# Fitting a nanobody to a loop-rich site on a DUF4087 protein

How does a binder grip a surface made mostly of loops? This site, on a DUF4087 domain-containing protein from unclassified Cyanobacteriota, mixes proline rings and an aromatic side chain with amides, hydroxyls and charges. Burying nonpolar surface pays, but any polar group that loses its water needs a new partner.

The target, possibly one domain of the full protein: MNQKLIKTLGLWVGLMIFSGSPAYAVEKRCGWIDNPTPANWFLTDRNNTWTISAQGGYQAKGMDKIPDVTTGQFIKTNGNYGYACGCMNVTTDKRKKRIIQIQSFTQLKLNQCRTDRSLPPR

The starting binder, a 119-residue nanobody: QVQLVESGGGLVQPGGSLRLSCAASGSISSFEDTGWYRQAPGEQRESVASMSSLGGTYYADSVKGRFTISRDNAKNTVALQMNSLKPEDTAVYYCHAFRVEDRGILFYWGQGTQVTVSS

Residues are numbered sequentially along each chain, without an antibody numbering scheme. All structures and binding changes here come from computer prediction, not from laboratory measurement. Each variant is built on and compared with the best design so far, called the template.

## 1. F98S

Computationally, the binder carrying F98S binds far less favorably than the template. Its Phe98, in CDR3, lies against the target's Pro36, Asn40 and Phe42, whereas with serine no reliable pose emerges. A small hydroxyl side chain probably cannot replace a broad ring on this largely nonpolar patch. Phenylalanine stays.

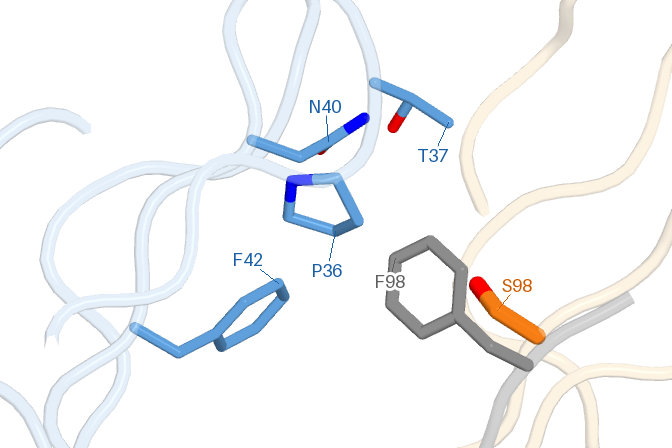
F98S beside target Pro36, Thr37, Asn40 and Phe42, with the old side chain gray, the new one orange and target residues blue. In every panel, a dashed line is a polar contact in that particular model; only those that persist from model to model count as bonds in the text.

## 2. L54V

With L54V, predicted binding comes out about equal to the template's. The binder's Leu54, in CDR2, rests on target Gly57, while the shorter valine only grazes target Gly56 and Gly57. That packing seems to be worth little, and leucine is kept.

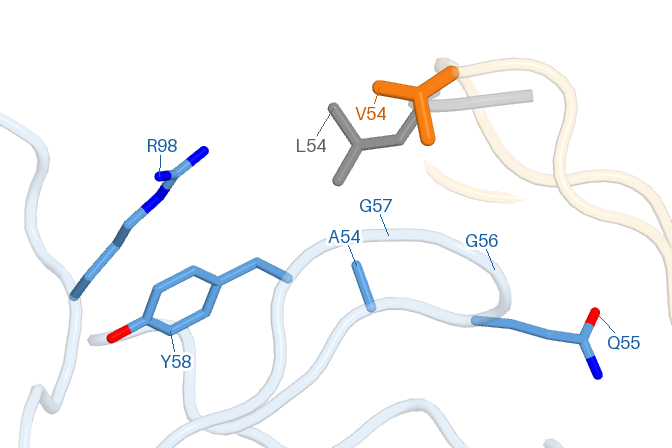
L54V near target Ala54, Gln55, Gly56 and Gly57.

## 3. G104R

The swap G104R improves predicted affinity. In CDR3, the backbone of Gly104 hydrogen-bonds to target Thr49; arginine instead lies on target Pro120 and Pro121. The neighboring binder Arg103 also gains packing on Pro120 and a hydrogen bond to the backbone of target Asp45.

In exchange, binder Asp102 loses its backbone hydrogen bond to Thr49 and its salt bridge to target Lys97. Arginine's long hydrocarbon stem suits proline rings, which may explain why the trade pays. This variant becomes the template.

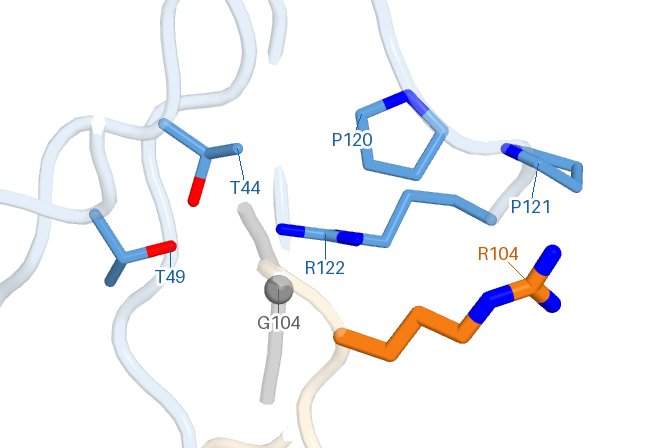
G104R with target Thr44, Thr49, Pro120, Pro121 and Arg122.

## 4. F107E

Set against the template, F107E is predicted to bind more strongly. Phe107 in CDR3 packs against target Pro36, whereas glutamate hydrogen-bonds to target Thr77. Binder Ser47 also loses contact with target Pro38. A carboxylate is a good acceptor for a threonine hydroxyl, and that pairing plausibly outweighs the lost packing. Glu107 is carried forward.

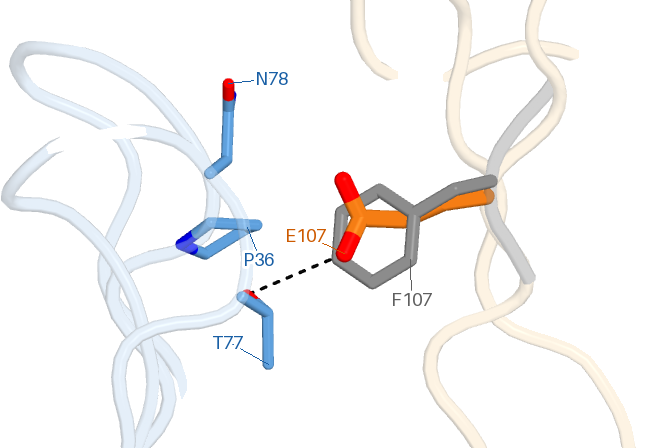
F107E with target Pro36, Thr77 and Asn78.

## 5. L54F

Upon the swap L54F, the complex is predicted to form about as readily as before. The binder's leucine now only brushes target Gly57, while phenylalanine covers both Ala54 and Gly57 of the target. Added contact need not mean added affinity: neither a smaller nor a larger hydrophobe matters much here. The template is unchanged.

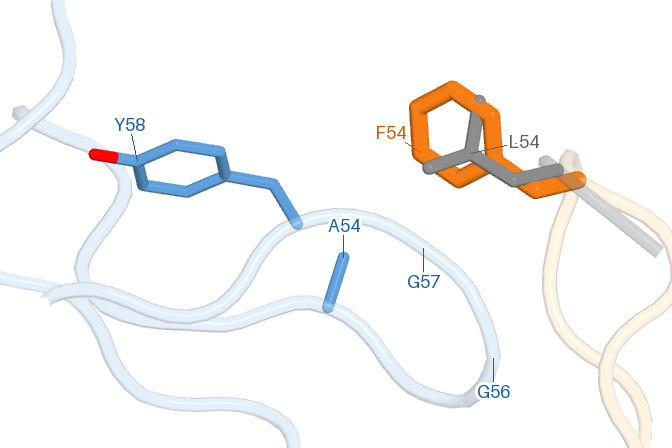
L54F near target Ala54, Gly56, Gly57 and Tyr58.

## 6. D33F

In the model, the binder carrying D33F compares very unfavorably with the template. Asp33, in CDR1, touches target Thr37 and hydrogen-bonds to target Asn40. Phenylalanine packs on Asn40 and target Gln55 but cannot make that bond.

Binder Arg103 gains contact with target Asn47, yet binder Phe98, Arg104 and Ile105 lose their packing on target Thr37, Pro121 and Pro36, respectively. These scattered losses suggest that the bulky ring disturbs how CDR3 sits. The swap is dropped.

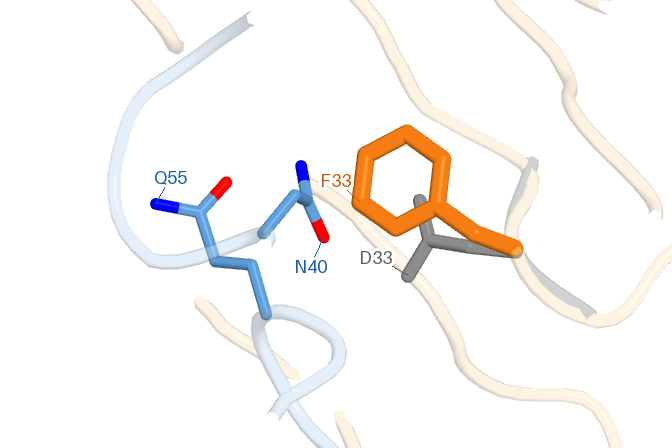
D33F with target Asn40 and Gln55, the old binder overlaid on the new pose.

## 7. S50G, F98R and R103N

With S50G, F98R and R103N together, computed binding comes out far weaker than the template's. Glycine removes the hydrogen bond from CDR2's Ser50 to target Gln55. Arginine at binder position 98 keeps contact with target Pro36 and Phe42 but not Thr37 or Asn40. Asparagine at 103 still bonds to the backbone of target Arg46 and adds a bond to Thr49, but no longer reaches target Asp45, Ser118 or Pro120.

The pose shifts, creating some new contacts but breaking the hydrogen bonds from binder Asp33 to target Asn40 and binder Tyr37 to target Asn78. No single swap can be blamed, and none is kept.

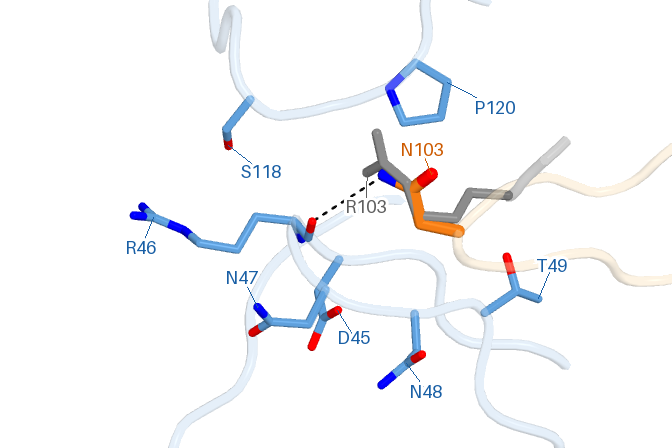
R103N with target Asp45, Arg46, Asn47, Asn48, Thr49, Ser118 and Pro120.

## 8. D33F, V100Q and I105K

Combining D33F, V100Q and I105K sharply worsens predicted affinity. In the template's CDR3, Val100 covers target Phe42 and Thr49, and Ile105 covers target Asp34, Pro36 and Phe42. The variant has no trustworthy pose to inspect. An amide and a charge may be poor partners for Phe42, but D33F is already very damaging alone, so their cost is unknown. The template stands.

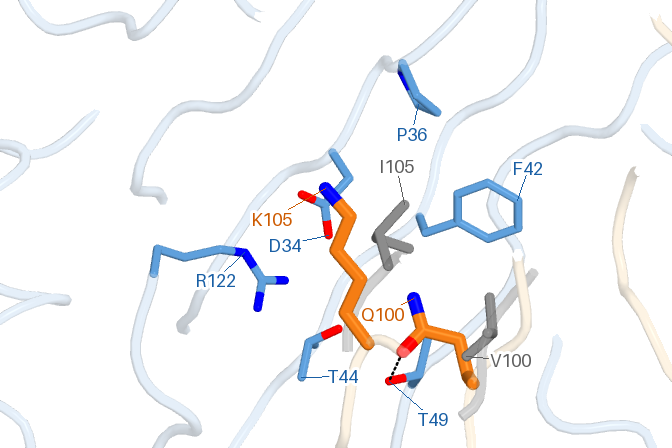
I105K and V100Q with target Asp34, Pro36, Phe42, Thr44, Thr49 and Arg122.

## 9. D33V, G56N and V100I

Relative to the template, the variant with D33V, G56N and V100I is stronger in predicted binding. Binder Val33 packs on target Gln55, giving up aspartate's contacts with Thr37 and Asn40. In CDR2, where glycine hardly met the target, Asn56 bonds through its backbone to Gln55 and rests on the target's Gly56. Binder Ile100 covers target Phe42 and Thr49 as valine did, with an extra carbon.

Binder Ser47 regains target Pro38, while binder Ser52 loses its bond to the Gln55 backbone. Credit cannot be divided, but the bond to Asn40 is evidently dispensable in this setting, which points to bulk as the likelier problem with D33F. All three swaps enter the template.

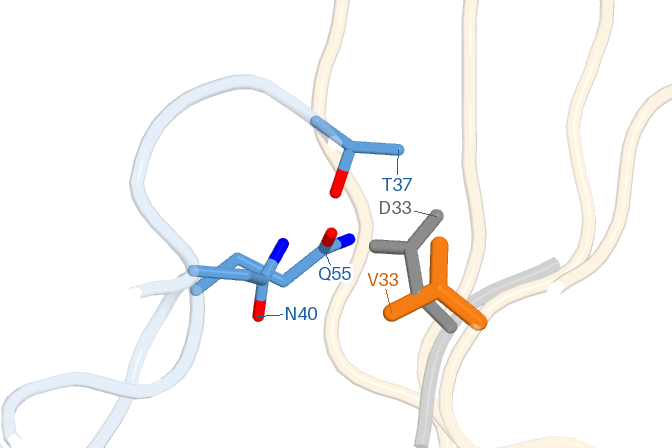
D33V with target Thr37, Asn40 and Gln55.

## 10. Y58L

Upon Y58L, the modelled complex forms more readily. The binder's Tyr58, in CDR2, packs only on target Pro38 in this template; leucine reaches both Pro38 and Gln55. A branched, flexible side chain may fit between them better than a flat ring does. Leu58 is adopted.

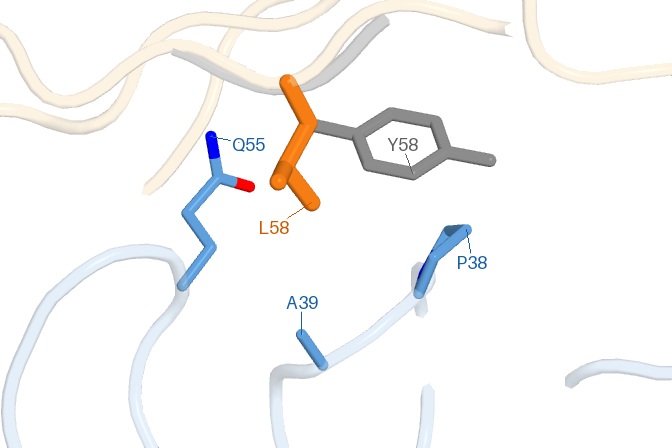
Y58L with target Pro38, Ala39 and Gln55.

## 11. I105L

Computationally, the binder carrying I105L binds comparably to the template. Both isomers pack against target Asp34, Pro36 and Phe42 and make a backbone hydrogen bond to target Arg122. The position of the branch appears unimportant, and isoleucine remains.

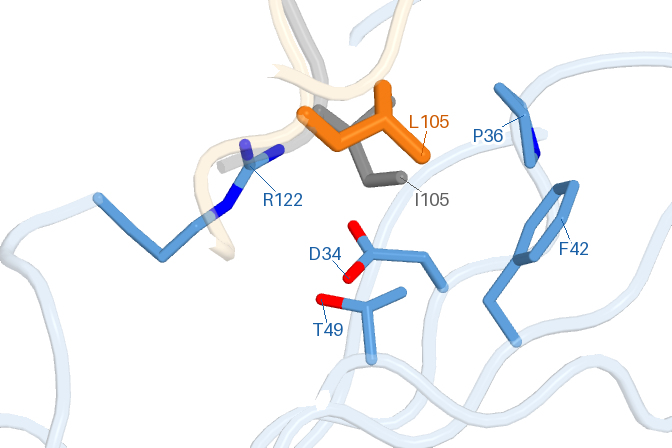
I105L with target Asp34, Pro36, Phe42, Thr49 and Arg122.

## 12. F98P

With F98P, predicted binding comes out much weaker than the template's. Proline retains the binder's contacts with target Pro36 and Thr37 but falls short of Asn40 and Phe42, and binder Val33 moves from target Gln55 to Asn40. As with serine, the likely problem is losing a ring large enough to span the patch; proline may also strain the backbone. Phe98 is retained.

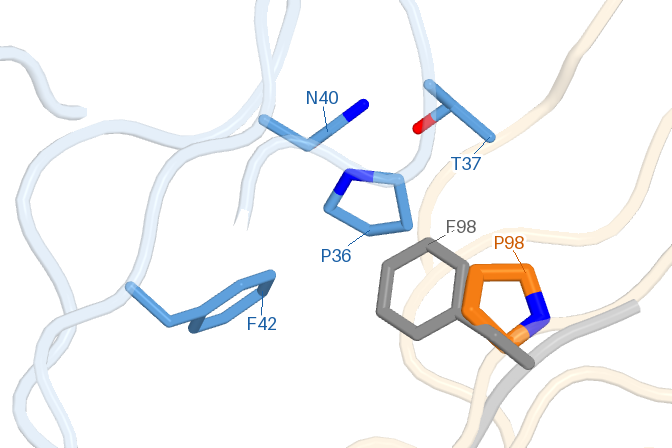
F98P with target Pro36, Thr37, Asn40 and Phe42.

## 13. T57S

The swap T57S maintains predicted affinity. Threonine and serine at this CDR2 position both just skim target Gln55, so the missing methyl group presumably has little to do. The template keeps threonine.

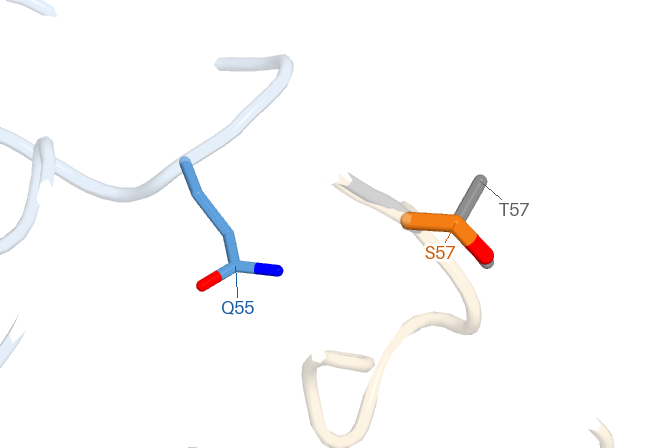
T57S near target Gln55.

## 14. H96I

Against the template, H96I is computed to bind more weakly. His96, at the base of CDR3, lightly touches target Pro36, Thr37 and Asn78. Isoleucine grazes only the latter two, and binder Ser50 gains a backbone hydrogen bond to target Gln55. These small changes do not explain the decline. The swap is discarded.

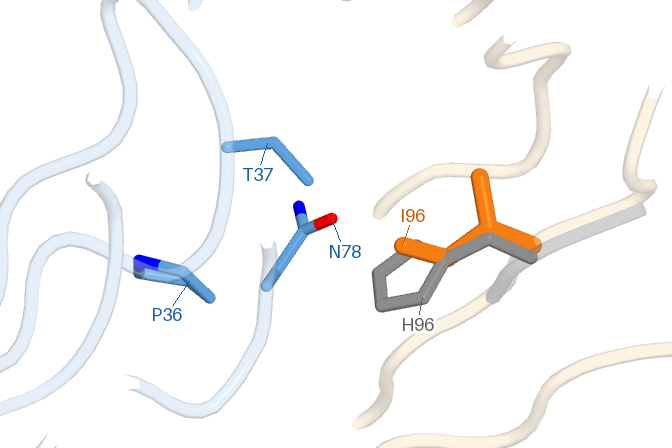
H96I near target Pro36, Thr37 and Asn78.

## 15. H96G

Upon H96G, the complex is expected to form as readily as the template's. Glycine loses histidine's faint contacts, and the binder's framework Tyr37 trades its hydrogen bond to target Asn78 for packing on target Thr37. Since histidine seems dispensable, isoleucine's penalty may come from its own branched shape. His96 stays.

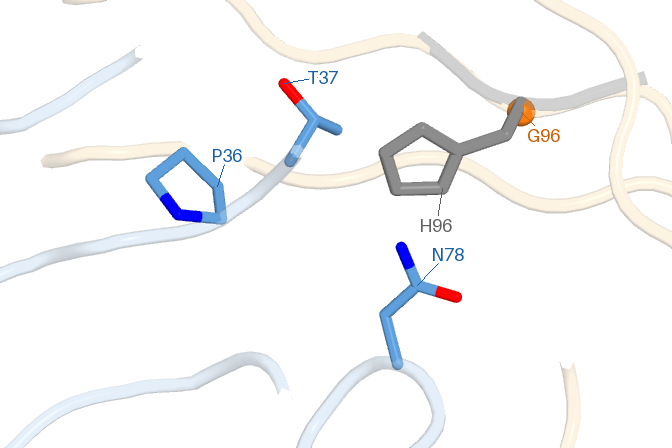
H96G near target Pro36, Thr37 and Asn78.

## 16. M51I

In the model, the binder carrying M51I binds much like the template. Either side chain at this CDR2 position has only marginal contact with target Gln55, consistent with a minor role at the interface. Methionine is left in place.

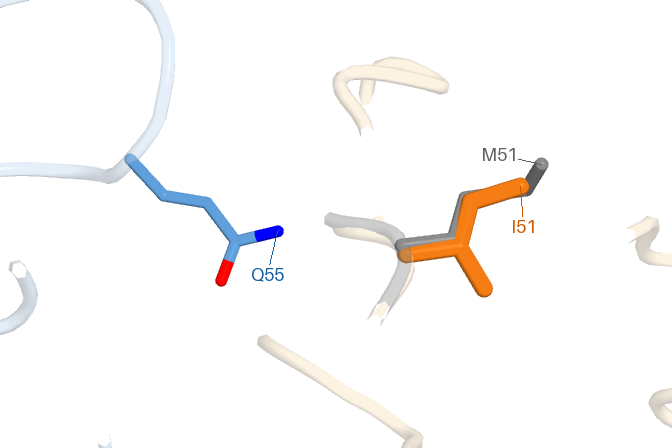
M51I near target Gln55.

## 17. R104K

With R104K, predicted binding comes out roughly level with the template's. The binder's lysine lies on target Pro120 just as arginine does, suggesting that the long stem they share matters more than the particular charged tip. Arginine is kept.

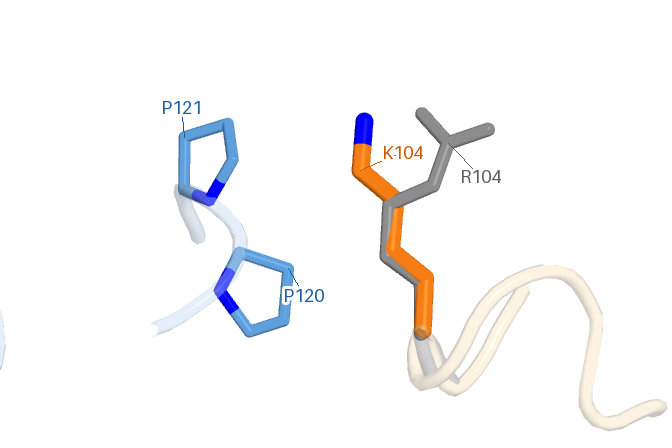
R104K with target Pro120 and Pro121.

## What this target wants

The best design is variant 10, which carries D33V, G56N, Y58L, V100I, G104R and F107E. It is predicted to bind far better than the starting nanobody, and its interface is modelled with confidence.

Its sequence: QVQLVESGGGLVQPGGSLRLSCAASGSISSFEVTGWYRQAPGEQRESVASMSSLGNTLYADSVKGRFTISRDNAKNTVALQMNSLKPEDTAVYYCHAFRIEDRRILEYWGQGTQVTVSS

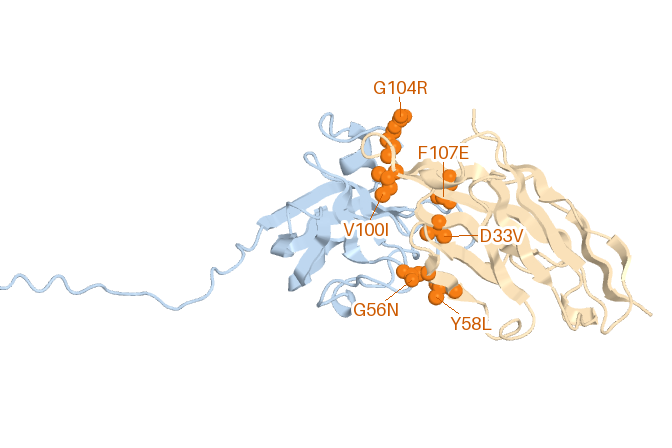
The whole final complex, with the target pale blue, the binder pale orange and side chains that differ from the start as orange spheres.

The predictions favor a nonpolar CDR3 core over the target's Pro36 and Phe42: phenylalanine at binder position 98, supported by a branched hydrophobe at 100 and isoleucine or leucine at 105. At the rim they favor arginine or lysine at 104, lying on target Pro120, and glutamate at 107, paired with target Thr77. Binder Arg103 reaches the target backbone at Asp45 and Ser118, and binder Tyr37 bonds to target Asn78, though neither is swapped alone.

Around target Gln55, the favored binder residues are Leu58, which also covers target Pro38, and the hydrogen-bonding Ser50, together with Val33 and Asn56, whose benefit is seen only in combination with Ile100. Binder positions 51, 54 and 57 tolerate the swaps tried, with no predicted gain. The predictions argue against serine or proline at 98, phenylalanine at 33 and, less strongly, isoleucine at 96.